# Changing a nanobody against aldose 1-epimerase

The starting design is a nanobody modelled against aldose 1-epimerase from Microbacterium, touching it with all three CDR loops and part of the framework.

Target sequence: MTALSFGAIDLADGARANSLRGAEEWLHQPVGERTPTDFTATSLGGWDEMLPTIDACRVPRGNGFEEWGDHGEAWNRRWAGDGGSHAVEVDGMTLRRRIHHDSTGARLDYSLTSDEVRPVQWAAHPQFIWTPGTIIELGAAAPWRRVYPTDMTRVIEADNDPAALLDSLAGAKWWSTTPIDRIVLRRPDRTGLRVSWDAESLPCVALWIDPGTFASAPVIAIEPALTPYDSLADAVEAGAAPTVGPGRPLSWWLHLEEIG

Starting nanobody: EVQLVESGGGLVKPGGSLRLSCAASGFTLSDYSMAWFRQAPGKEREFVSKINNAGVTEYADSVKGRFTISRDNAKNSLYLQMNSLRAEDTAVYYCARIKYILFGYELIWGQGTLVTVSS

The two are predicted to dock like this:
């Protein structure tokens, strides 16, 4: 029985370019056309892009519906480019990603354009291996909404004690309910990773904390996003989906910084 | 007017099976996320299963592998097939339509149908 369905980033692994100067090797380099394949059943490189949805859904378009597959269409398509600059085409939308290295870490710049006005969700999906004693620092206390496993009858607010959060959040997916602009993963030896982002464009973040159910090791995914809904259809229904269109591009950035 | 009417509840022995139905009127069921919830005596109503407008399903851990949510678009109906029933599955079961709104969701509930699992 294989528990793995996607890759994971181990910052302590020297064989996997574990400095931020090798961060390009984490980034998804999909090689196929879209298939109706479950995202969690596909071996991936540990950092993927989800566009234009996270959950499979149908979105109204004209007199019918536009169907989007699980975790969208960017992870399962070939990106064009080289080095740190890549682009992918998704049904008239073009997502461009450029990584820059500097003395503080790695910066990823994103640009999304479209031939037509479209609602979109985008989220990053880097999965980081964590070890016992790792804590997550959220910057400021904020309530979090559990979205998986679904309980739908109430909002569950996450504890704001960083030392307890991984235990209380494990086995679940959470969305921030207010803007935050960074998260730090810190290990007991004082080393860690700060992930920060363009909170004006990315007003929310999801946390997926897998204690080893899907991956061969415990992982945490830190998912800054355009809207706090996994389904683009739900975001549209809620009036929370941003749009992209001709002359109306969207841009945002992420920054990764080694700590300690 | 939006209405959800559940049926199919009853008394069943442990290990048995039941199939619940939820007839929807006033809206097209397949356009929305739909869910089953249950409420045992003295407990809070809890999530059981959900199906979204693309047919993607989710289940509470306590029922995974035993329960199957499905829908029949021609009959505008939602179903819950419950197999390998246990005493802890005893509850009133509710069909719900999920309406997502800014910063959350609203649920539109059916009347409920009682399932009793007892030897």
């Amino acid at each position: 029985m294989t528990a793995l369905s996607f890759g994971a980033i181990d910052l302590a692994d020297g064989a996997r370019a574990n400095s931020l100067r090798g961060a390009e090797e984490w980034l998804h380099q999909p090689v196929g056309e879209r298939t109706p394949t479950d995202f969690t059943a596909t071996s991936l490189g540990g950092w993927d892009e989800m566009l234009p949805t996270i959950d499979a859904c149908r979105v109204p378009r004209g007199n019918g519906f536009e169907e989007w597959g699980d975790h969208g269409e960017a992870w399962n398509r070939r990106w064009a480019g080289d080095g740190g600059s890549h682009a992918v085409e998704v049904d008239g939308m073009t997502l461009r990603r450029r990584i820059h290295h500097d003395s503080t870490g790695a910066r990823l710049d994103y640009s999304l354009t479209s031939d037509e006005v479209r609602p979109v969700q985008w989220a990053a999906h880097p999965q980081f291996i964590w070890t016992p004693g790792t804590i997550i620092e959220l910057g400021a206390a904020a309530p979090w909404r559990r979205v998986y496993p679904t309980d739908m009858t109430r909002v569950i607010e996450a504890d704001n004690d960083p030392a307890a959060l991984l235990d209380s959040l494990a086995g679940a997916k959470w969305w921030s309910t207010t803007p935050i602009d960074r998260i730090v993963l810190r290990r007991p030896d004082r080393t860690g990773l700060r992930v920060s982002w363009d909170a004006e464009s990315l007003p929310c973040v999801a946390l997926w904390i897998d204690p080893g159910t899907f991956a061969s090791a415990p992982v945490i995914a830190i998912e800054p996003a355009l809207t706090p809904y996994d389904s683009l259809a739900d975001a549209v229904e809620a009036g929370a989906a941003p749009t992209v269109g001709p002359g109306r591009p969207l841009s945002w950035w992420l920054h990764l910084e080694e700590i300690g | 007017e939006v209405q959800l009417v559940e049926s199919g509840g009853g008394l069943v022995k442990p290990g048995g099976s039941l199939r619940l139905s939820c007839a929807a009127s006033g809206f097209t069921l397949s356009d929305y996320s739909m869910a089953w919830f249950r409420q045992a005596p003295g407990k809070e109503r809890e999530f059981v299963s959900k199906i979204n407008n693309a047919g993607v399903t989710e289940y509470a851990d306590s029922v995974k592998g035993r329960f199957t949510i499905s829908r029949d678009n021609a009959k505008n109906s939602l179903y819950l097939q419950m197999n390998s029933l246990r005493a802890e599955d005893t509850a009133v079961y509710y069909c719900a339509r999920i309406k997502y709104i800014l910063f959350g969701y609203e649920l539109i509930w059916g009347q409920g149908t009682l399932v009793t699992v007892s030897s």

Numbering runs sequentially along each chain, not by an antibody scheme. CDR1 and CDR2 meet the target's Ala56 to Arg58, while CDR3 reaches its Tyr229, Asp234 and Glu237. The binder's Phe37, Ile98 and Tyr105 gather around target Met152. Every structure and binding outcome here comes from computation, not from experiment.

## Y105P

Can proline replace Tyr105 in CDR3, which lies against target Met152 and hydrogen-bonds to the backbone of Met152 and Thr153? The change is predicted to be severely damaging. No reliable pose emerges, plausibly because proline lacks the aromatic ring and hydroxyl and also constrains the loop.

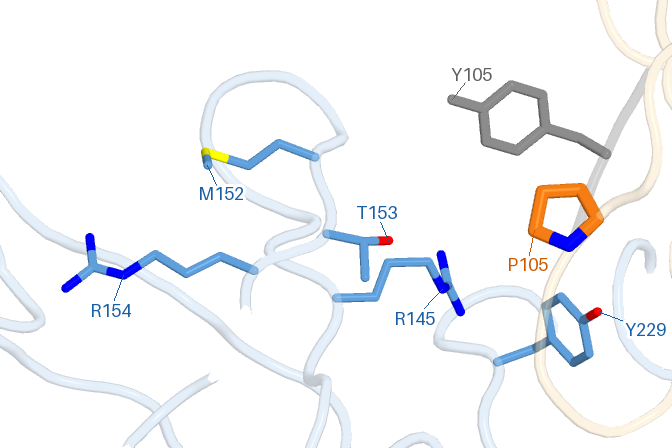
Y105P near target Met152 and Thr153, with the old side chain gray, the new one orange and target residues blue. In every panel, a dashed line is a polar contact in that particular model; the discussion ignores those that don't recur across predictions.

## A54I

What if CDR2's Ala54, resting against target Cys57, grows into isoleucine? The calculation strongly disfavors it. The binder's placement becomes uncertain, suggesting little room for a branched side chain here.

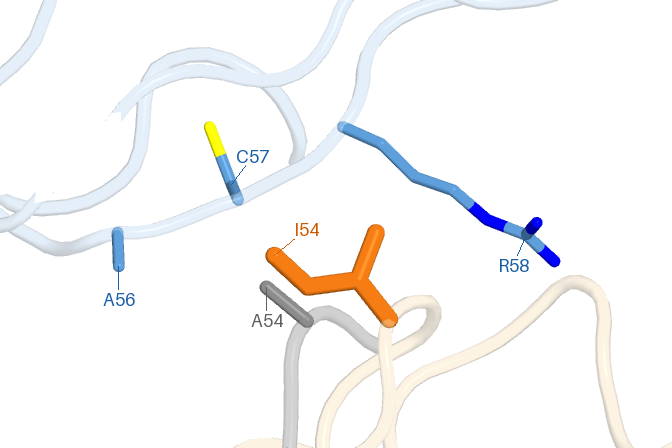
A54I beside target Ala56, Cys57 and Arg58.

## Y105L

Could leucine take over from the binder's Tyr105 against target Met152 and Thr153? This is a predicted loss, with no dependable pose. Leucine is hydrophobic, so tyrosine's flat shape or hydrogen bonding may be what is missing.

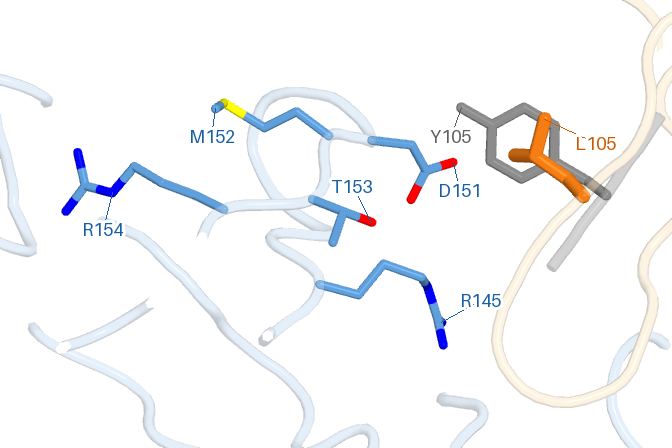
Y105L with target Arg145, Met152 and Thr153.

## L107N

Leu107 in CDR3 only grazes target Met152, so how does polar asparagine fare? It is predicted to be tolerated, and the running best stays as it is. Asn107 makes no lasting target contact, but there was probably little to lose.

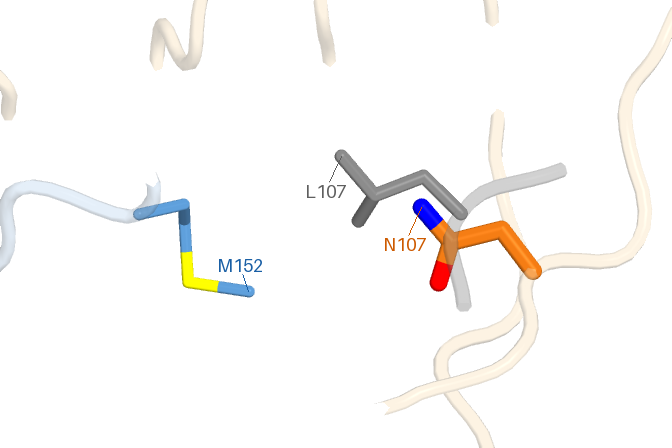
L107N near target Met152.

## G104F

Gly104 in CDR3 makes a backbone hydrogen bond to target Tyr229. What does adding a phenylalanine ring do? The change is predicted to be advantageous, and this mutant becomes the running best.

Phe104 keeps that bond and settles against target Arg145 and Val155, probably covering surface that glycine cannot reach. Elsewhere, binder Tyr100 gains a hydrogen bond to target Asp234 and binder Phe103 meets target Pro179, while CDR1's Ser30 and Asp31 lose their links to target Arg58.

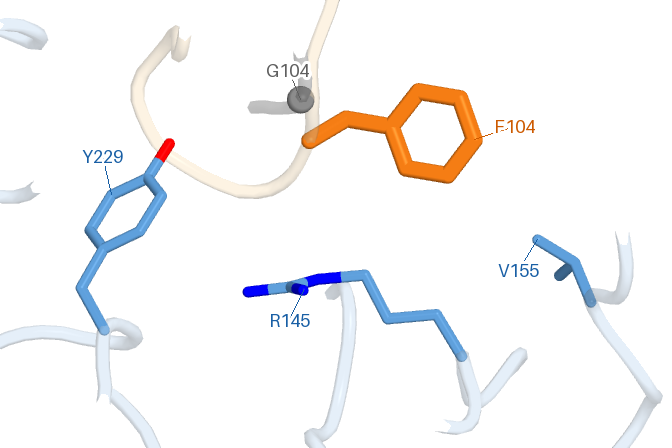
G104F among target Arg145, Val155 and Tyr229.

## I98W and Y105V

The binder's Ile98 and Tyr105 both press on target Met152, with Tyr105 also bonding to its backbone. Can the first grow to tryptophan while the second shrinks to valine? The pair is computed to be highly unfavorable and has no convincing pose. The fit around the methionine may be spoiled, though either change could be responsible.

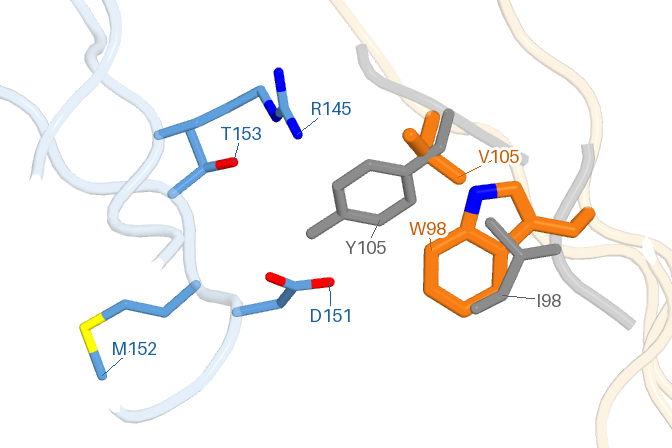
I98W and Y105V around target Asp151, Met152 and Thr153.

## Y32N and Y105M

In the running best, CDR1's Tyr32 leans on target Glu237, while binder Tyr105 holds target Met152. What happens with asparagine and methionine in their places? A large predicted loss follows, and the complex cannot be modelled with confidence. Two aromatic contacts are removed at once, so this mutant alone cannot separate their effects.

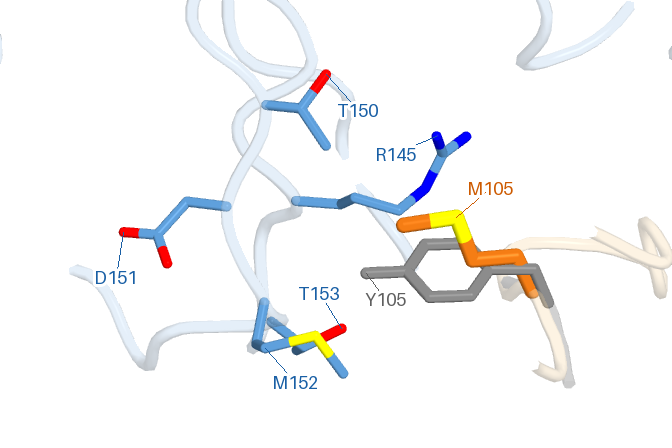
Y105M near target Arg145, Met152 and Thr153.

## Y32H

Would histidine's smaller ring serve where binder Tyr32 meets target Glu237? The calculation disfavors it. No trustworthy pose results, leaving no contacts to explain the loss.

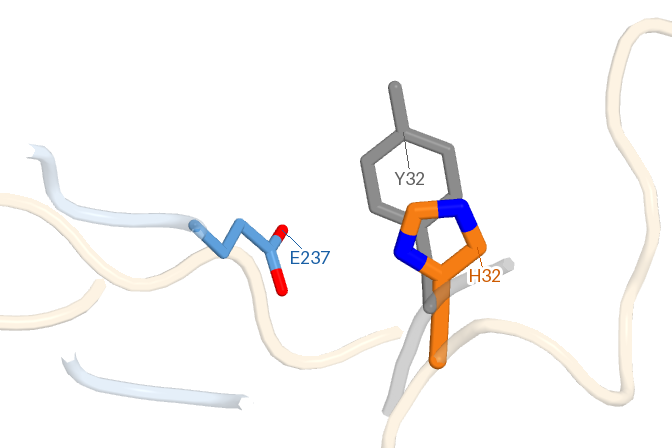
Y32H beside target Glu237.

## Y32G

What if binder Tyr32 gives up the whole side chain that touches target Glu237? Glycine is computed to be unfavorable. Gly32 has no stable contact with the target, although binder Arg97 gains a salt bridge to Glu237. Extra flexibility in CDR1 may outweigh that new pairing.

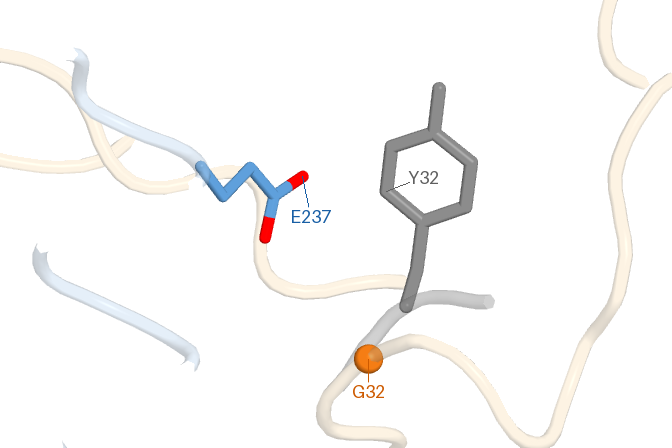
Y32G beside target Glu237.

## N53E

Asn53 in CDR2 hydrogen-bonds to the backbone of target Arg58. Does negatively charged glutamate suit the spot? It is predicted to be very damaging, and the pose becomes unreliable. Glutamate's side chain cannot donate a hydrogen bond as asparagine's does, and nearby target Asp234 and Glu237 may repel it.

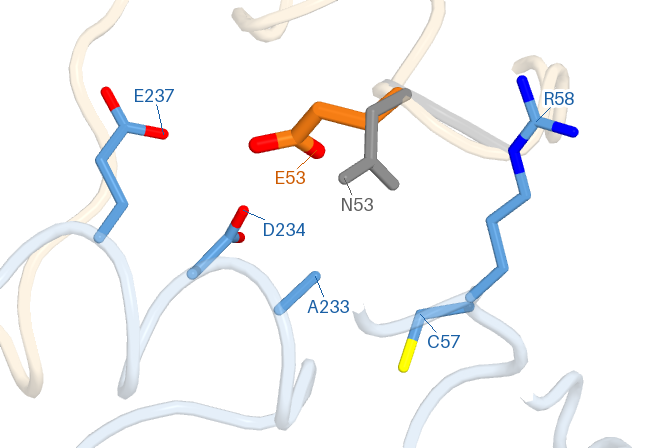
N53E laid onto the earlier design's pose, with target Arg58, Asp234 and Glu237.

## A54T and I98K

Binder Ala54 touches target Cys57, and binder Ile98 touches target Met152. Can threonine and lysine fill these roles? The pair is strongly disfavored by the calculation, with no clear placement. Crowding at position 54 or a charge in the hydrophobic cluster at 98 could each account for it.

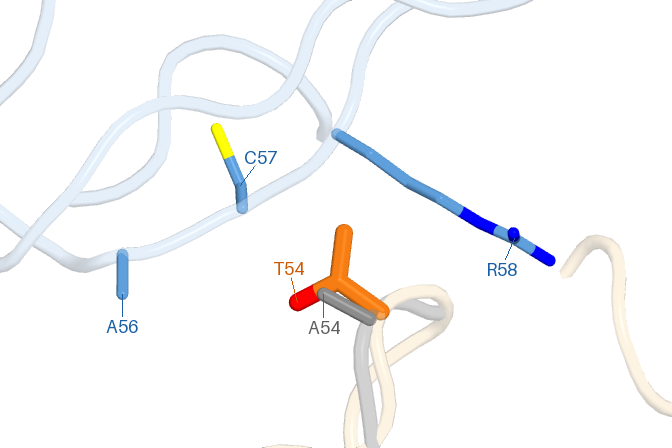
A54T laid onto the earlier design's pose, near target Ala56, Cys57 and Arg58.

## L102G and F104G

In CDR3, Leu102 contacts target Ala240, while Phe104 covers target Arg145 and Val155 and bonds to Tyr229. How do two glycines compare? They bring a predicted loss.

Gly102 makes a backbone hydrogen bond to target Tyr229, but Gly104 only brushes the target. Binder Phe103 leaves target Pro179, and binder Asp31 regains its salt bridge to target Arg58. This fits a benefit from the ring at 104, although L102G may contribute too.

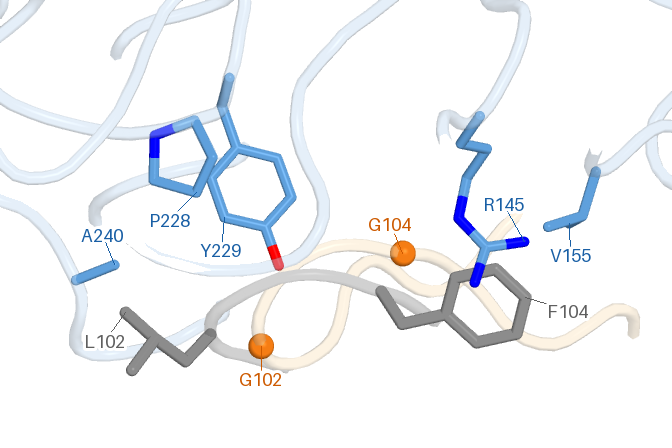
L102G and F104G with target Arg145, Val155, Tyr229 and Ala240.

## Y32N

How does asparagine alone do in place of binder Tyr32, against target Glu237? It is predicted to be tolerated, without displacing the running best. Asn32 hardly reaches Glu237, so the ring's packing seems dispensable and is unlikely to explain the histidine and glycine losses. The result also points to Y105M as the likelier problem in the earlier pair.

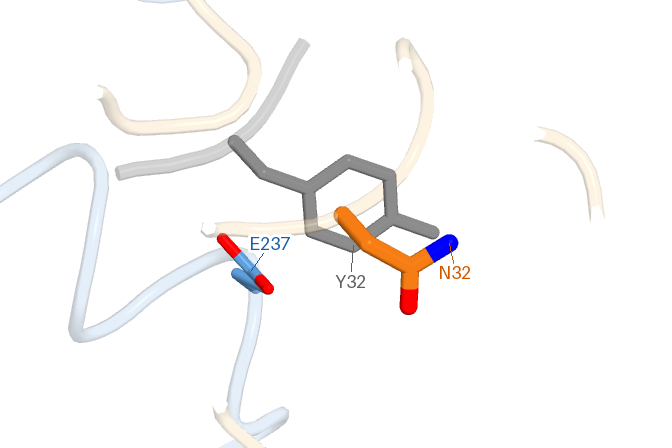
Y32N beside target Glu237.

## L107T

Can threonine replace binder Leu107, with its glancing contact to target Met152? The predicted loss is large, and no reliable pose is found. The contacts do not explain this, especially as asparagine is tolerated here in the starting design.

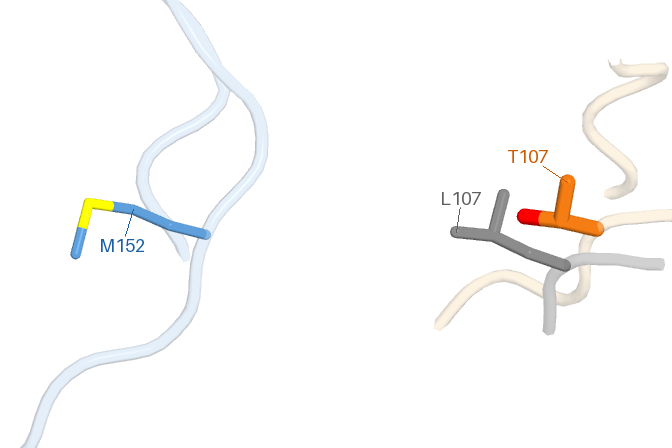
L107T near target Met152.

## N53S and Y105N

Binder Asn53 bonds to the backbone of target Arg58, and binder Tyr105 both bonds to and covers target Met152. Will smaller polar residues do? Serine and asparagine together are computed to be very unfavorable, leaving the pose uncertain. Shorter side chains may fall short of their partners, though neither change is tested alone.

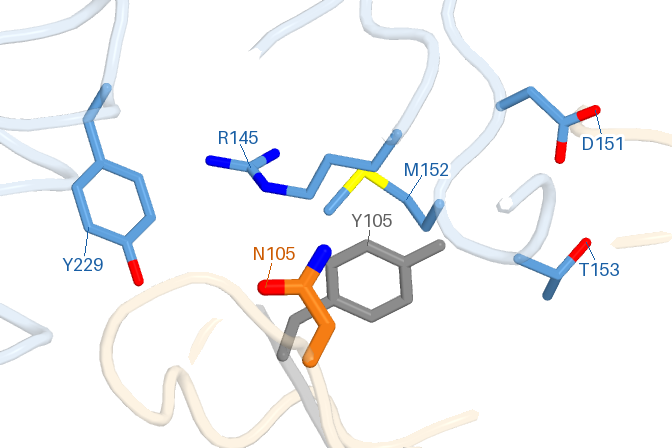
Y105N with target Arg145, Met152 and Thr153.

## V56D and I101V

CDR2's Val56 rests on target Ala56, and CDR3's Ile101 makes a backbone hydrogen bond to target Tyr229. What do aspartate and valine bring? The answer is a large predicted gain, and both changes join G104F in the running best.

Binder Asp56 lies against target Cys57, hydrogen-bonds to the backbone of target Arg58 and forms a salt bridge with its side chain. Binder Val101 only skims Tyr229. The interface also rearranges: binder Ser33 gains hydrogen bonds to target Glu237, and binder Lys50 pairs with target Asp234. The binder's Asn52 and Ala54 let go of target Ala56 and Cys57, respectively, and its Arg71 no longer sits near the like charge of target Arg58.

Better charge matching is a plausible reason, but the changes arrive together and neither can take sole credit.

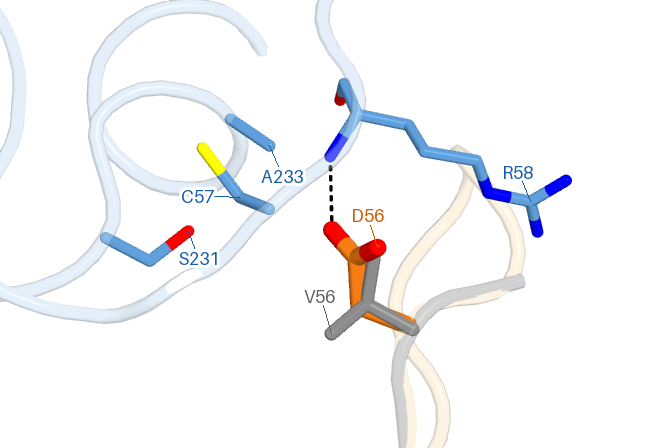
V56D with the old binder laid onto the new pose, near target Cys57 and Arg58.

## Y100D

Tyr100 in CDR3 nestles among target Tyr229, Asp234, Glu237 and Ala238. Can aspartate sit there? The change is predicted to be severely damaging, with no credible pose. It probably sacrifices broad packing while putting a negative charge beside two acidic residues.

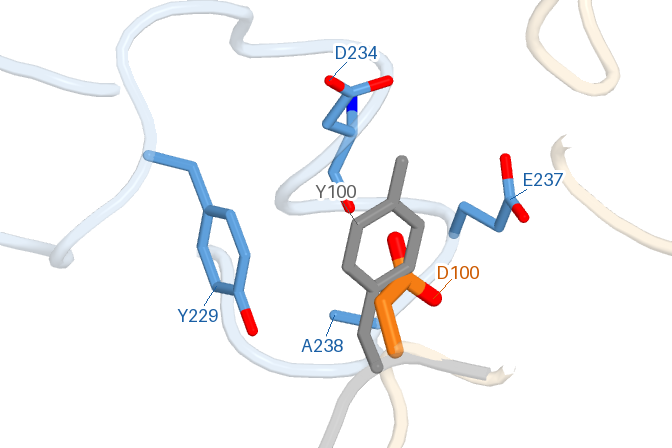
Y100D laid onto the earlier design's pose, with target Tyr229, Asp234, Glu237 and Ala238.

## G104F, V56D and I101V together

The best design overall carries V56D, I101V and G104F. The calculation favors it far above the start and models its interface with confidence.

Final nanobody: EVQLVESGGGLVKPGGSLRLSCAASGFTLSDYSMAWFRQAPGKEREFVSKINNAGDTEYADSVKGRFTISRDNAKNSLYLQMNSLRAEDTAVYYCARIKYVLFFYELIWGQGTLVTVSS

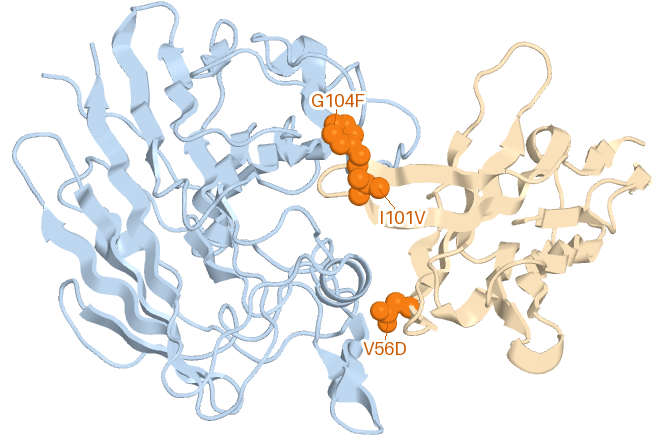
The final complex, with the target pale blue, the binder pale orange and the V56D, I101V and G104F side chains as orange spheres.

## What this target wants from a binder

The predictions favor a hydrophobic cluster around target Met152, supplied by binder Phe37, Phe47, Ile98 and Tyr105. Tyrosine offers both a ring and a hydrogen bond at 105, and every mutant replacing it is disfavored. They also favor aromatic residues elsewhere in CDR3: Tyr100 against the target helix bearing Asp234 and Glu237, and Phe104, which ends up against target Val155 and Thr177.

Around this packing, the favored design matches charges. Binder Asp56, introduced alongside Val101, pairs with target Arg58, binder Lys50 with target Asp234, and binder Glu44 with target Arg154. Small polar binder residues, Ser33, Asn52 and Asn53, add hydrogen bonds to the acidic helix.

The predictions argue against acidic side chains at binder positions 53 and 100, branched ones at 54, and stripping 102 and 104 to glycine together. Even lightly engaged positions need care: 32 and 107 are each computed to tolerate asparagine, but none of the other replacements tried.